# Minibinder substitutions against the ribonuclease P protein component

The target was the ribonuclease P protein component from Eubacteriales.

Target sequence: MKSSAIKENKVFRRLYHRGKSKAGASLVTYCMKNRRGETRVGITTSKKIGTAVERNRARRVIRAAFSQLEDGVTGWDLVFVARSRTTRVKMQVVLADMEKQLTALGVLSHEEHR

Starting binder: EVEVFEIQWSERENRVQDRMYRRFRRDIRRLRRRFARNGGSEAAFEAAEAAAEVELLFALMRAMYALSLEEEEEEEEEEEEEEEEQ

Co-folded model of the target and the binder:
Amino acid sequence: MKSSAIKENKVFRRLYHRGKSKAGASLVTYCMKNRRGETRVGITTSKKIGTAVERNRARRVIRAAFSQLEDGVTGWDLVFVARSRTTRVKMQVVLADMEKQLTALGVLSHEEHR
Amino acid sequence: EVEVFEIQWSERENRVQDRMYRRFRRDIRRLRRRFARNGGSEAAFEAAEAAAEVELLFALMRAMYALSLEEEEEEEEEEEEEEEEQ
């Protein structure tokens, strides 16, 4: 079972306020544990990080990176915030940042094999 | 075909964002001059700029939350929105 999209501004704003956060070179992550048994994901982009095409690419790259990690994530609300660099780097860079951030935040539970 | 979700930014949120980015760009120009005067490397400047962007993003998210609280109490500063739109 996979994650669903956060669609309400109030959920985003609650994460900005109450969530834990971590910044990396190409991405910023907010997280908050939920009681829903599934993971919800939102992506925030500022119009100032690039054109509409560049922002759309940043969103796709973030989604692709999370798709690689989502099997290890259960019960979290996550918001990923694109940085200027997110529009200019390959997905593998974003994936590495995301994995590091989610591990540091306690969202990923790869405790044994890695 | 595209399944991305875009946060809709209100006009007030956009104005706050614009103001914060303008200040950020000014600060970055000053920072670049300081690095140039002191013989700093381009890499050091880029690292400092990246760190400043992180702080900007956290501040922006805090501002978005603060604006959401104001919509209930409502006391728009004397912000002259499109008052009198005719």

All structures and outcomes described here were computed, and none reflects a measured affinity.

## The binder's helices and the loop after its strand

The first variant, V54W/M61V/S68Q, ranked far worse than the starting design, which remained the baseline for comparison. These three residues of the binder's second helix had touched the target: V54 at A23, M61 at Y16, Y30 and T44, and S68 at R13. The variant could not be docked reliably, so crowding by tryptophan or lost reach with valine were only possible explanations.

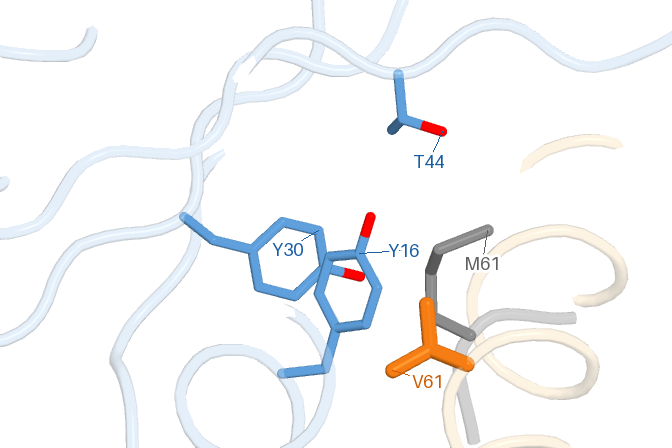
M61V is shown beside target Y16, Y30 and T44, with the old side chain gray, the new one orange and target residues blue. Only one of the repeated predictions is pictured each time, with dashes for its possible hydrogen bonds; the text goes by what most predictions agree on, which may be fewer bonds.

Y21Q/M61L/Y65W ranked worse. On the target, Q21 kept K48 but lost S46, L61 exchanged T44 for V81, and W65 retained R13 and H17. Binder Q17 also lost its hydrogen bonds to target S46 and K47. Removing the aromatic ring at position 21 may have loosened the first helix's hold on this patch.

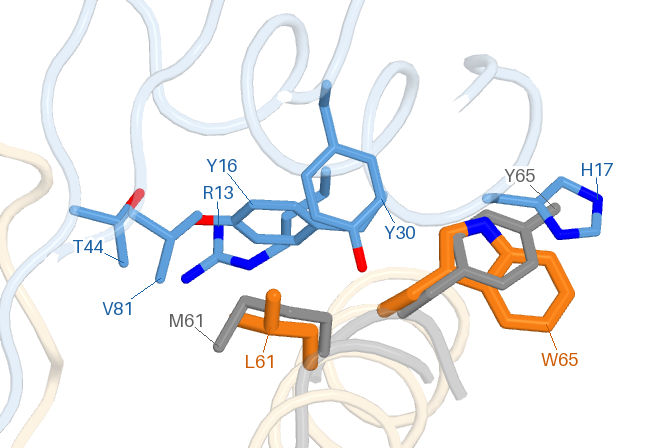
M61L and Y65W are shown with target R13, Y16, H17, Y30, T44 and V81.

I7L/V54T was predicted to bind better and became the baseline. In the loop after the binder's strand, L7 kept the contact with target F12 and added N9. On the second helix, T54 traded a nonpolar contact with target A23 for a hydrogen bond to R83, which valine's side chain cannot make. Either substitution could have supplied the gain.

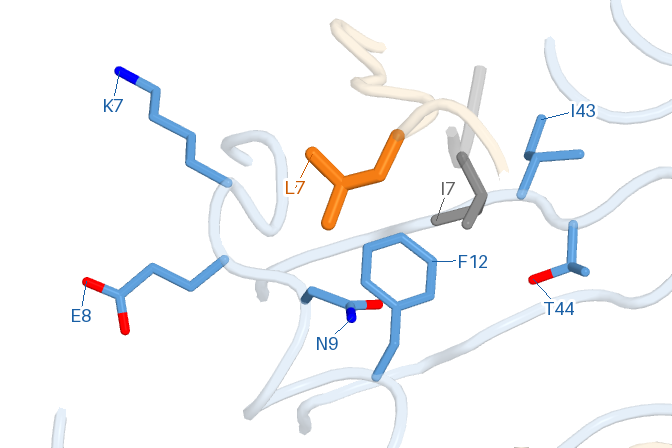
I7L is shown among target K7, E8, N9, F12, I43 and T44.

## The N-terminal strand and the neighbouring helix faces

V4M/Q17I/E53D ranked far worse. In the binder's strand, M4 reached further, adding target V41, F66 and F80. However, I17 could not reproduce glutamine's hydrogen bonds to target S46 and the K47 backbone. The shorter D53 kept the salt bridge to target R83 but lost the hydrogen bonds to S84. These polar losses probably outweighed the added packing.

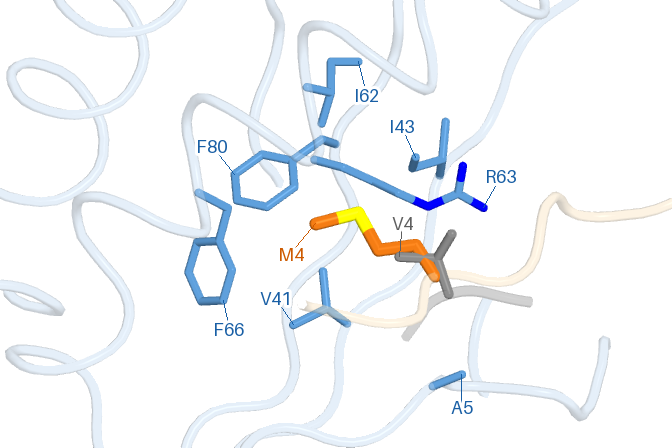
V4M is shown with target A5, V41, I43, I62, R63, F66 and F80.

Predicted binding was worse for E3I/A50Q/F58I. Binder position 3 stayed peripheral, and position 50 kept its backbone hydrogen bond to target R83. The clearest change was on the second helix, where F58 had covered target S21, A23, V28 and Y30, whereas I58 only grazed Y30. A broad ring seemed to suit this surface better than a compact, branched side chain.

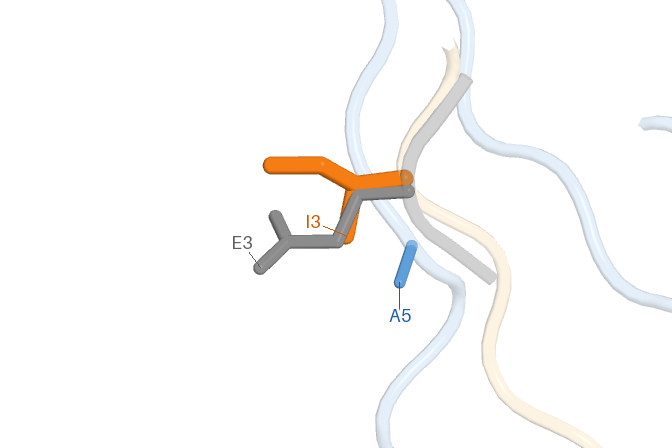
E3I is shown next to target A5.

V4A/M61W ranked far worse. Binder A4 still touched target I43 and R63, while W61 added T44 and V81 to methionine's partners, Y16 and Y30. Elsewhere, binder Q17 stopped packing with target K48, and binder M64 with target R13. The rigid indole may have displaced the helices, although the contacts did not clearly explain so large a decline.

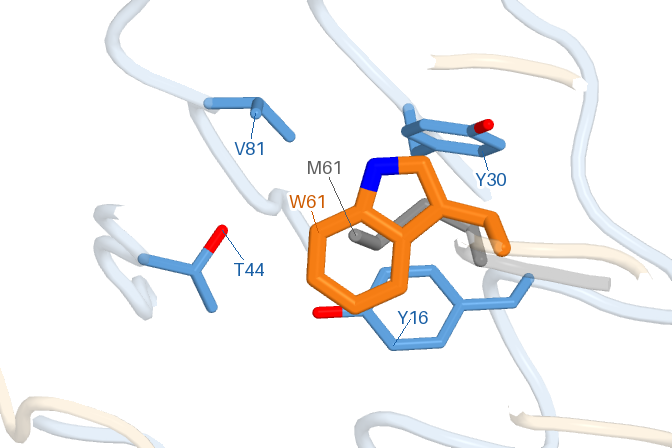
M61W is shown against target Y16, Y30, T44 and V81.

F5W/E82D ranked about the same, and was not retained. In the strand, W5 kept target I6 and K7 and added F12, and the backbones of binder W5 and L7 hydrogen-bonded to target I43. These additions brought no evident advantage. Position 82, in the binder's acidic tail, made no lasting contact with either side chain.

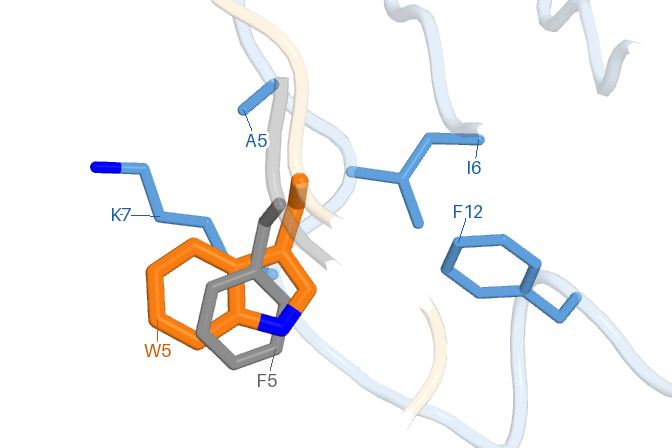
F5W is shown with target A5, I6, K7 and F12.

E6A/E13D/M61L was predicted to bind far worse. Binder E6 in the strand and E13 in the first helix had formed salt bridges with target R59 and R13, respectively. Both disappeared, since alanine has no charge and aspartate was presumably too short. L61 kept target Y16 and Y30 and added V81, leaving the lost charge pairs as the likelier cause on this basic target.

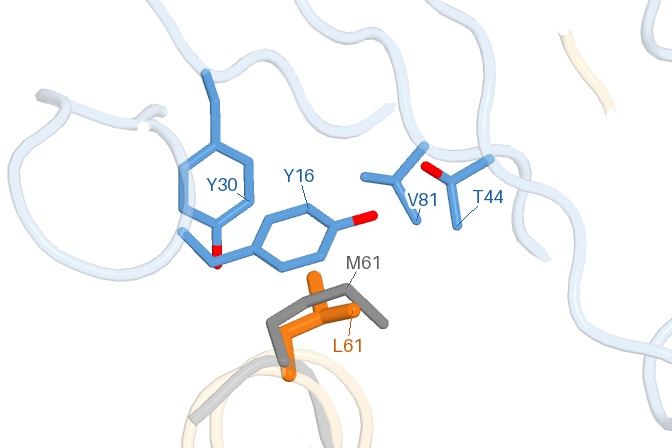
M61L is shown with target Y16, Y30, T44 and V81.

E3R/F5W/R62H ranked far better and became the baseline. Binder W5 left target I6 and K7 for F12, and its backbone hydrogen-bonded to V41 and I43, pairing the binder's strand with the target's. Binder V4 gained a backbone hydrogen bond to target R63, and binder L7 reached target G42. R3 only brushed target V41, as H62 did Y16 and H17. Since F5W had brought no gain alongside E82D, one or both of its new companions probably mattered, perhaps indirectly.

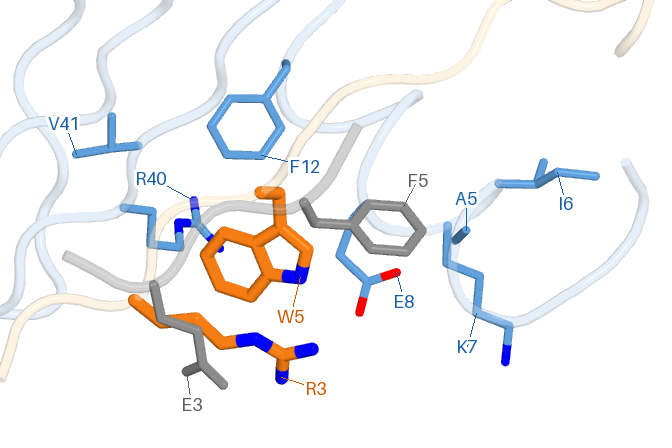
F5W and E3R are shown with target A5, I6, K7, E8, F12, R40 and V41.

L7V/E53I ranked far worse. In the baseline, binder L7 nestled among target F12, G42, I43, T44 and V79, while binder E53 engaged target R83 and S84. No dependable complex emerged for the variant. Valine may have underfilled the first site, and isoleucine offered neither charge nor side-chain hydrogen bonds to the second.

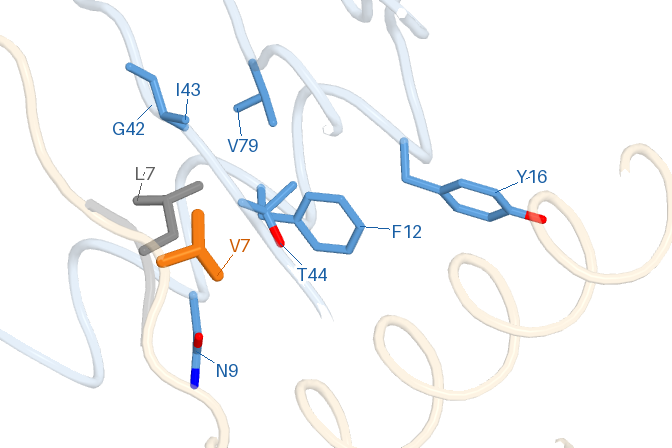
L7V is shown among target N9, F12, Y16, G42, I43, T44 and V79.

## The C-terminal stretch of the second helix

S68G/E71V/E83D ranked worse. Binder S68 had rested against target R13, which glycine scarcely reached, while binder positions 71 and 83 had no persistent partners before or after. Glycine and valine both favor helices less than the residues they replaced, so a less stable helix may also have contributed.

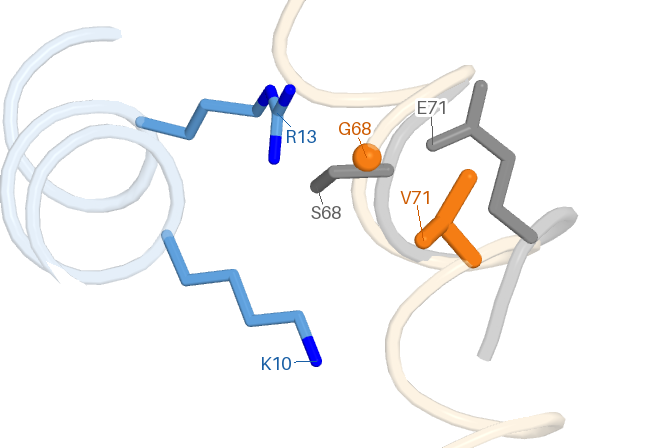
S68G and E71V are shown near target K10 and R13.

Y65L/E72N was also predicted to bind worse. Binder Y65 had lain against target R14 and H17, but leucine kept only H17. An aromatic face can stack with arginine in a way that leucine cannot. N72 remained marginal to target K10, although losing the negative charge there may have played a part.

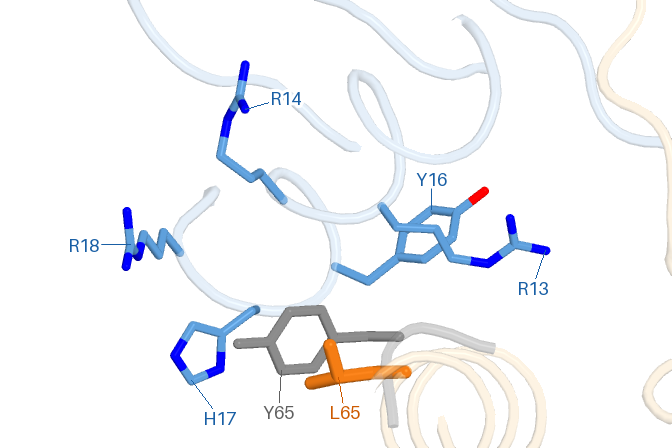
Y65L is shown with target R13, R14, Y16, H17 and R18.

E82D/E83D left the ranking essentially unchanged, and the baseline was kept. Neither binder position held the target before or after, and both substitutions preserved charge. The accompanying loss of binder Q8's backbone hydrogen bond to target N9 had little apparent cost.

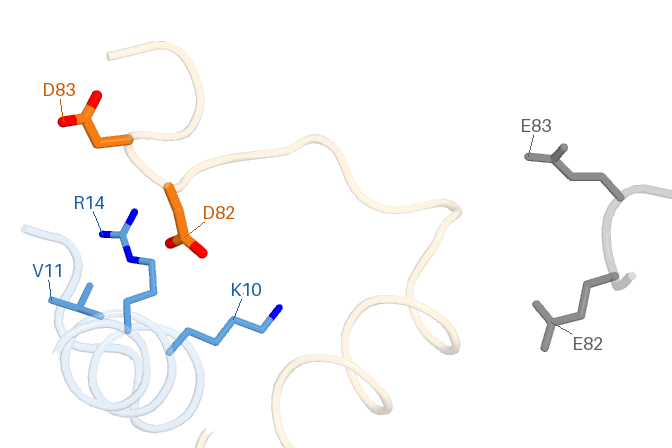
E82D and E83D are shown with target K10, V11 and R14, with the old binder laid onto the new pose.

## The strand edge and the surface around target R83

V4L/Q8M/L57Q ranked far worse. Binder L4 lost target I43 and the backbone hydrogen bond to R63, and M8 lost the bond to target N9. On the second helix, Q57 touched target V28 rather than R83. Binder residues 1 and 3 gained backbone pairing, but W5 lost target F12, and L7 lost packing with target G42 and I43, suggesting that the strand had been reseated less favorably.

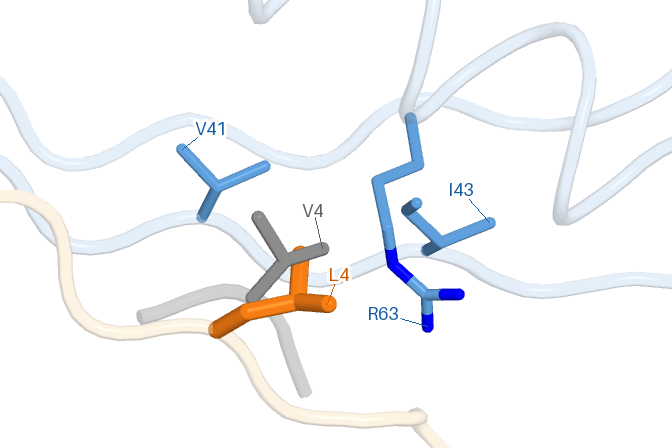
V4L is shown with target V41, I43 and R63.

Predicted binding was far worse with S10A/E53L, which could not be placed on the target with confidence. Binder S10, in the loop, had lacked a regular partner, whereas leucine removed the carboxylate that binder E53 presented to target R83 and S84. Together with the aspartate and isoleucine variants, this pointed to a need for both charge and length at position 53, though it was never changed alone.

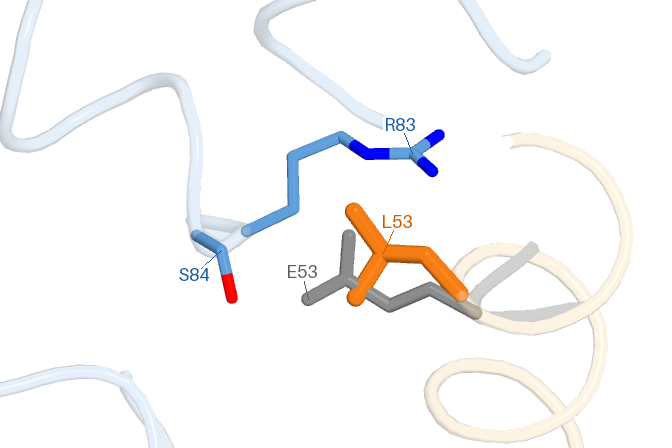
E53L is shown with target R83 and S84, with the variant laid onto the earlier design's pose.

V2A/L7I/T54I ranked far worse. Near the binder's N terminus, A2 lost valine's contacts with target T39, F66 and E70. I7 kept target F12 and T44 but shifted from G42 and V79 toward N9 and Y16. I54 touched target A23 and R83 without threonine's hydrogen bond. The decline was consistent with the earlier gain from I7L/V54T, but V2A could also have contributed.

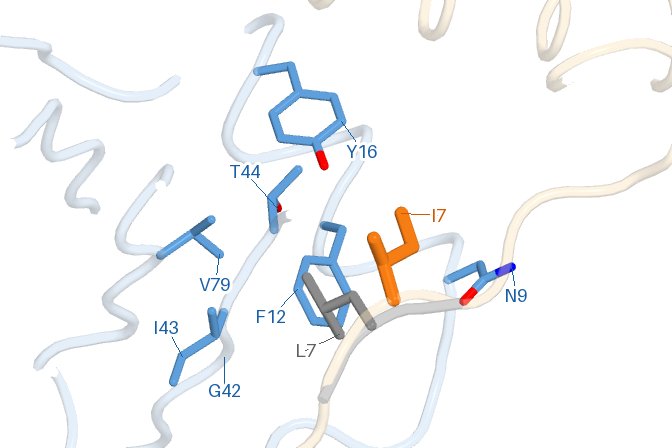
L7I is shown among target N9, F12, Y16, G42, I43, T44 and V79.

Q8S/L57Q/E72K likewise ranked far worse. Binder S8 lost the backbone hydrogen bond to target N9, and Q57 only skimmed target R83 and the nearby V28, Y30 and V81. K72 placed a positive charge where glutamate had been close to target K10. As both variants containing L57Q fell sharply, this largely nonpolar patch probably preferred leucine.

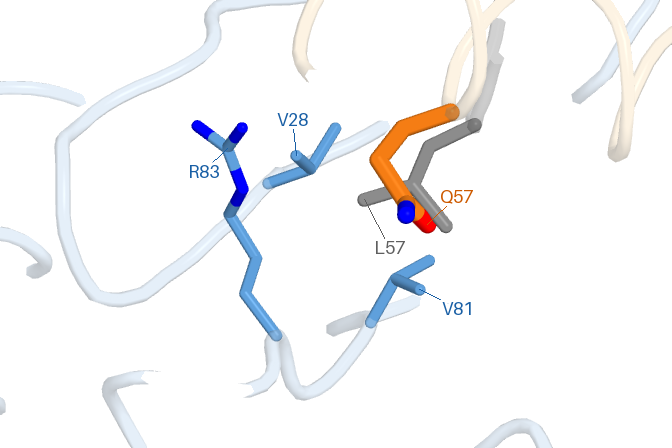
L57Q is shown with target V28, V81 and R83.

R25N/A50S made no appreciable difference to the ranking and was not adopted. On the first helix, N25 gave up a faint like-charge contact with target K48. On the second, S50 kept the backbone hydrogen bond to target R83 and added another through its hydroxyl. Binder Y21 lost target S46, which may have offset any benefit.

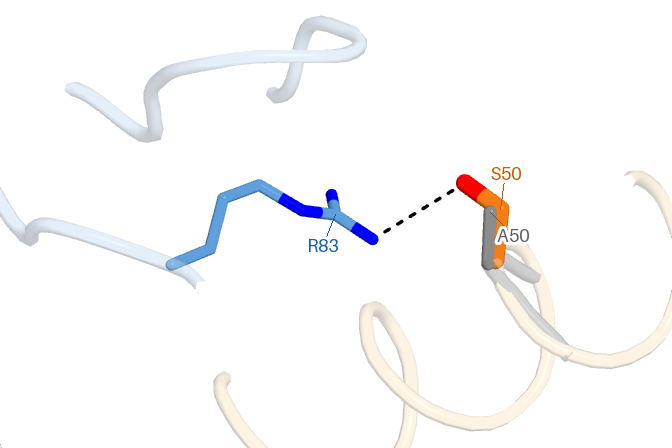
A50S is shown beside target R83.

## What the target favors

The best design carried E3R/F5W/I7L/V54T/R62H. It ranked far better than the starting binder and had a confidently predicted interface.

Final binder: EVRVWELQWSERENRVQDRMYRRFRRDIRRLRRRFARNGGSEAAFEAAEAAAETELLFALMHAMYALSLEEEEEEEEEEEEEEEEQ

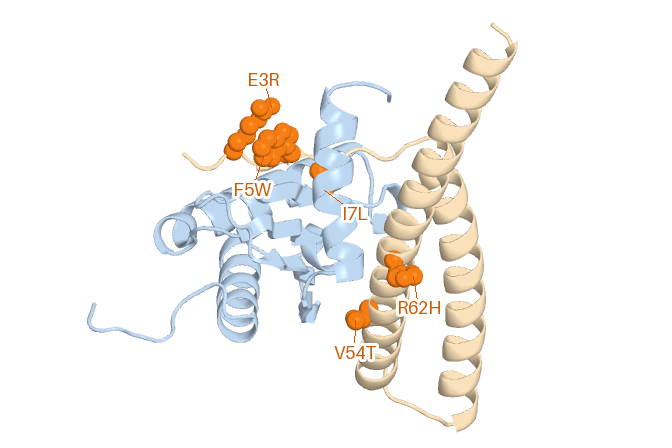
The whole final complex is shown with the target pale blue, the binder pale orange and side chains differing from the start as orange spheres.

Because substitutions were always combined, preferences at single positions remained inferences. The predictions favored a binder strand paired with target V41 and I43, with small hydrophobic valines at positions 2 and 4, tryptophan at 5 against target F12, and leucine at 7 in the adjoining hollow. Around this core, they favored glutamates at binder positions 6, 13 and 53, long enough to reach target R59, R13 and R83–S84. Hydrogen-bonding side chains suited binder position 17, facing target S46 and K47, and position 54, facing target R83. Binder D18 supplied a further salt bridge, to target K48.

On the binder's helices, the predictions favored aromatic rings at 21, 58 and 65, leucine at 57, and flexible methionine at 61 against target Y16 and Y30. They disfavored shortening or neutralizing the salt-bridging glutamates, β-branched residues at 7, glutamine at 57 and glycine at 68. Charge-preserving changes at 82 and 83 in the binder's tail were tolerated, and additional contacts did not by themselves improve predicted binding.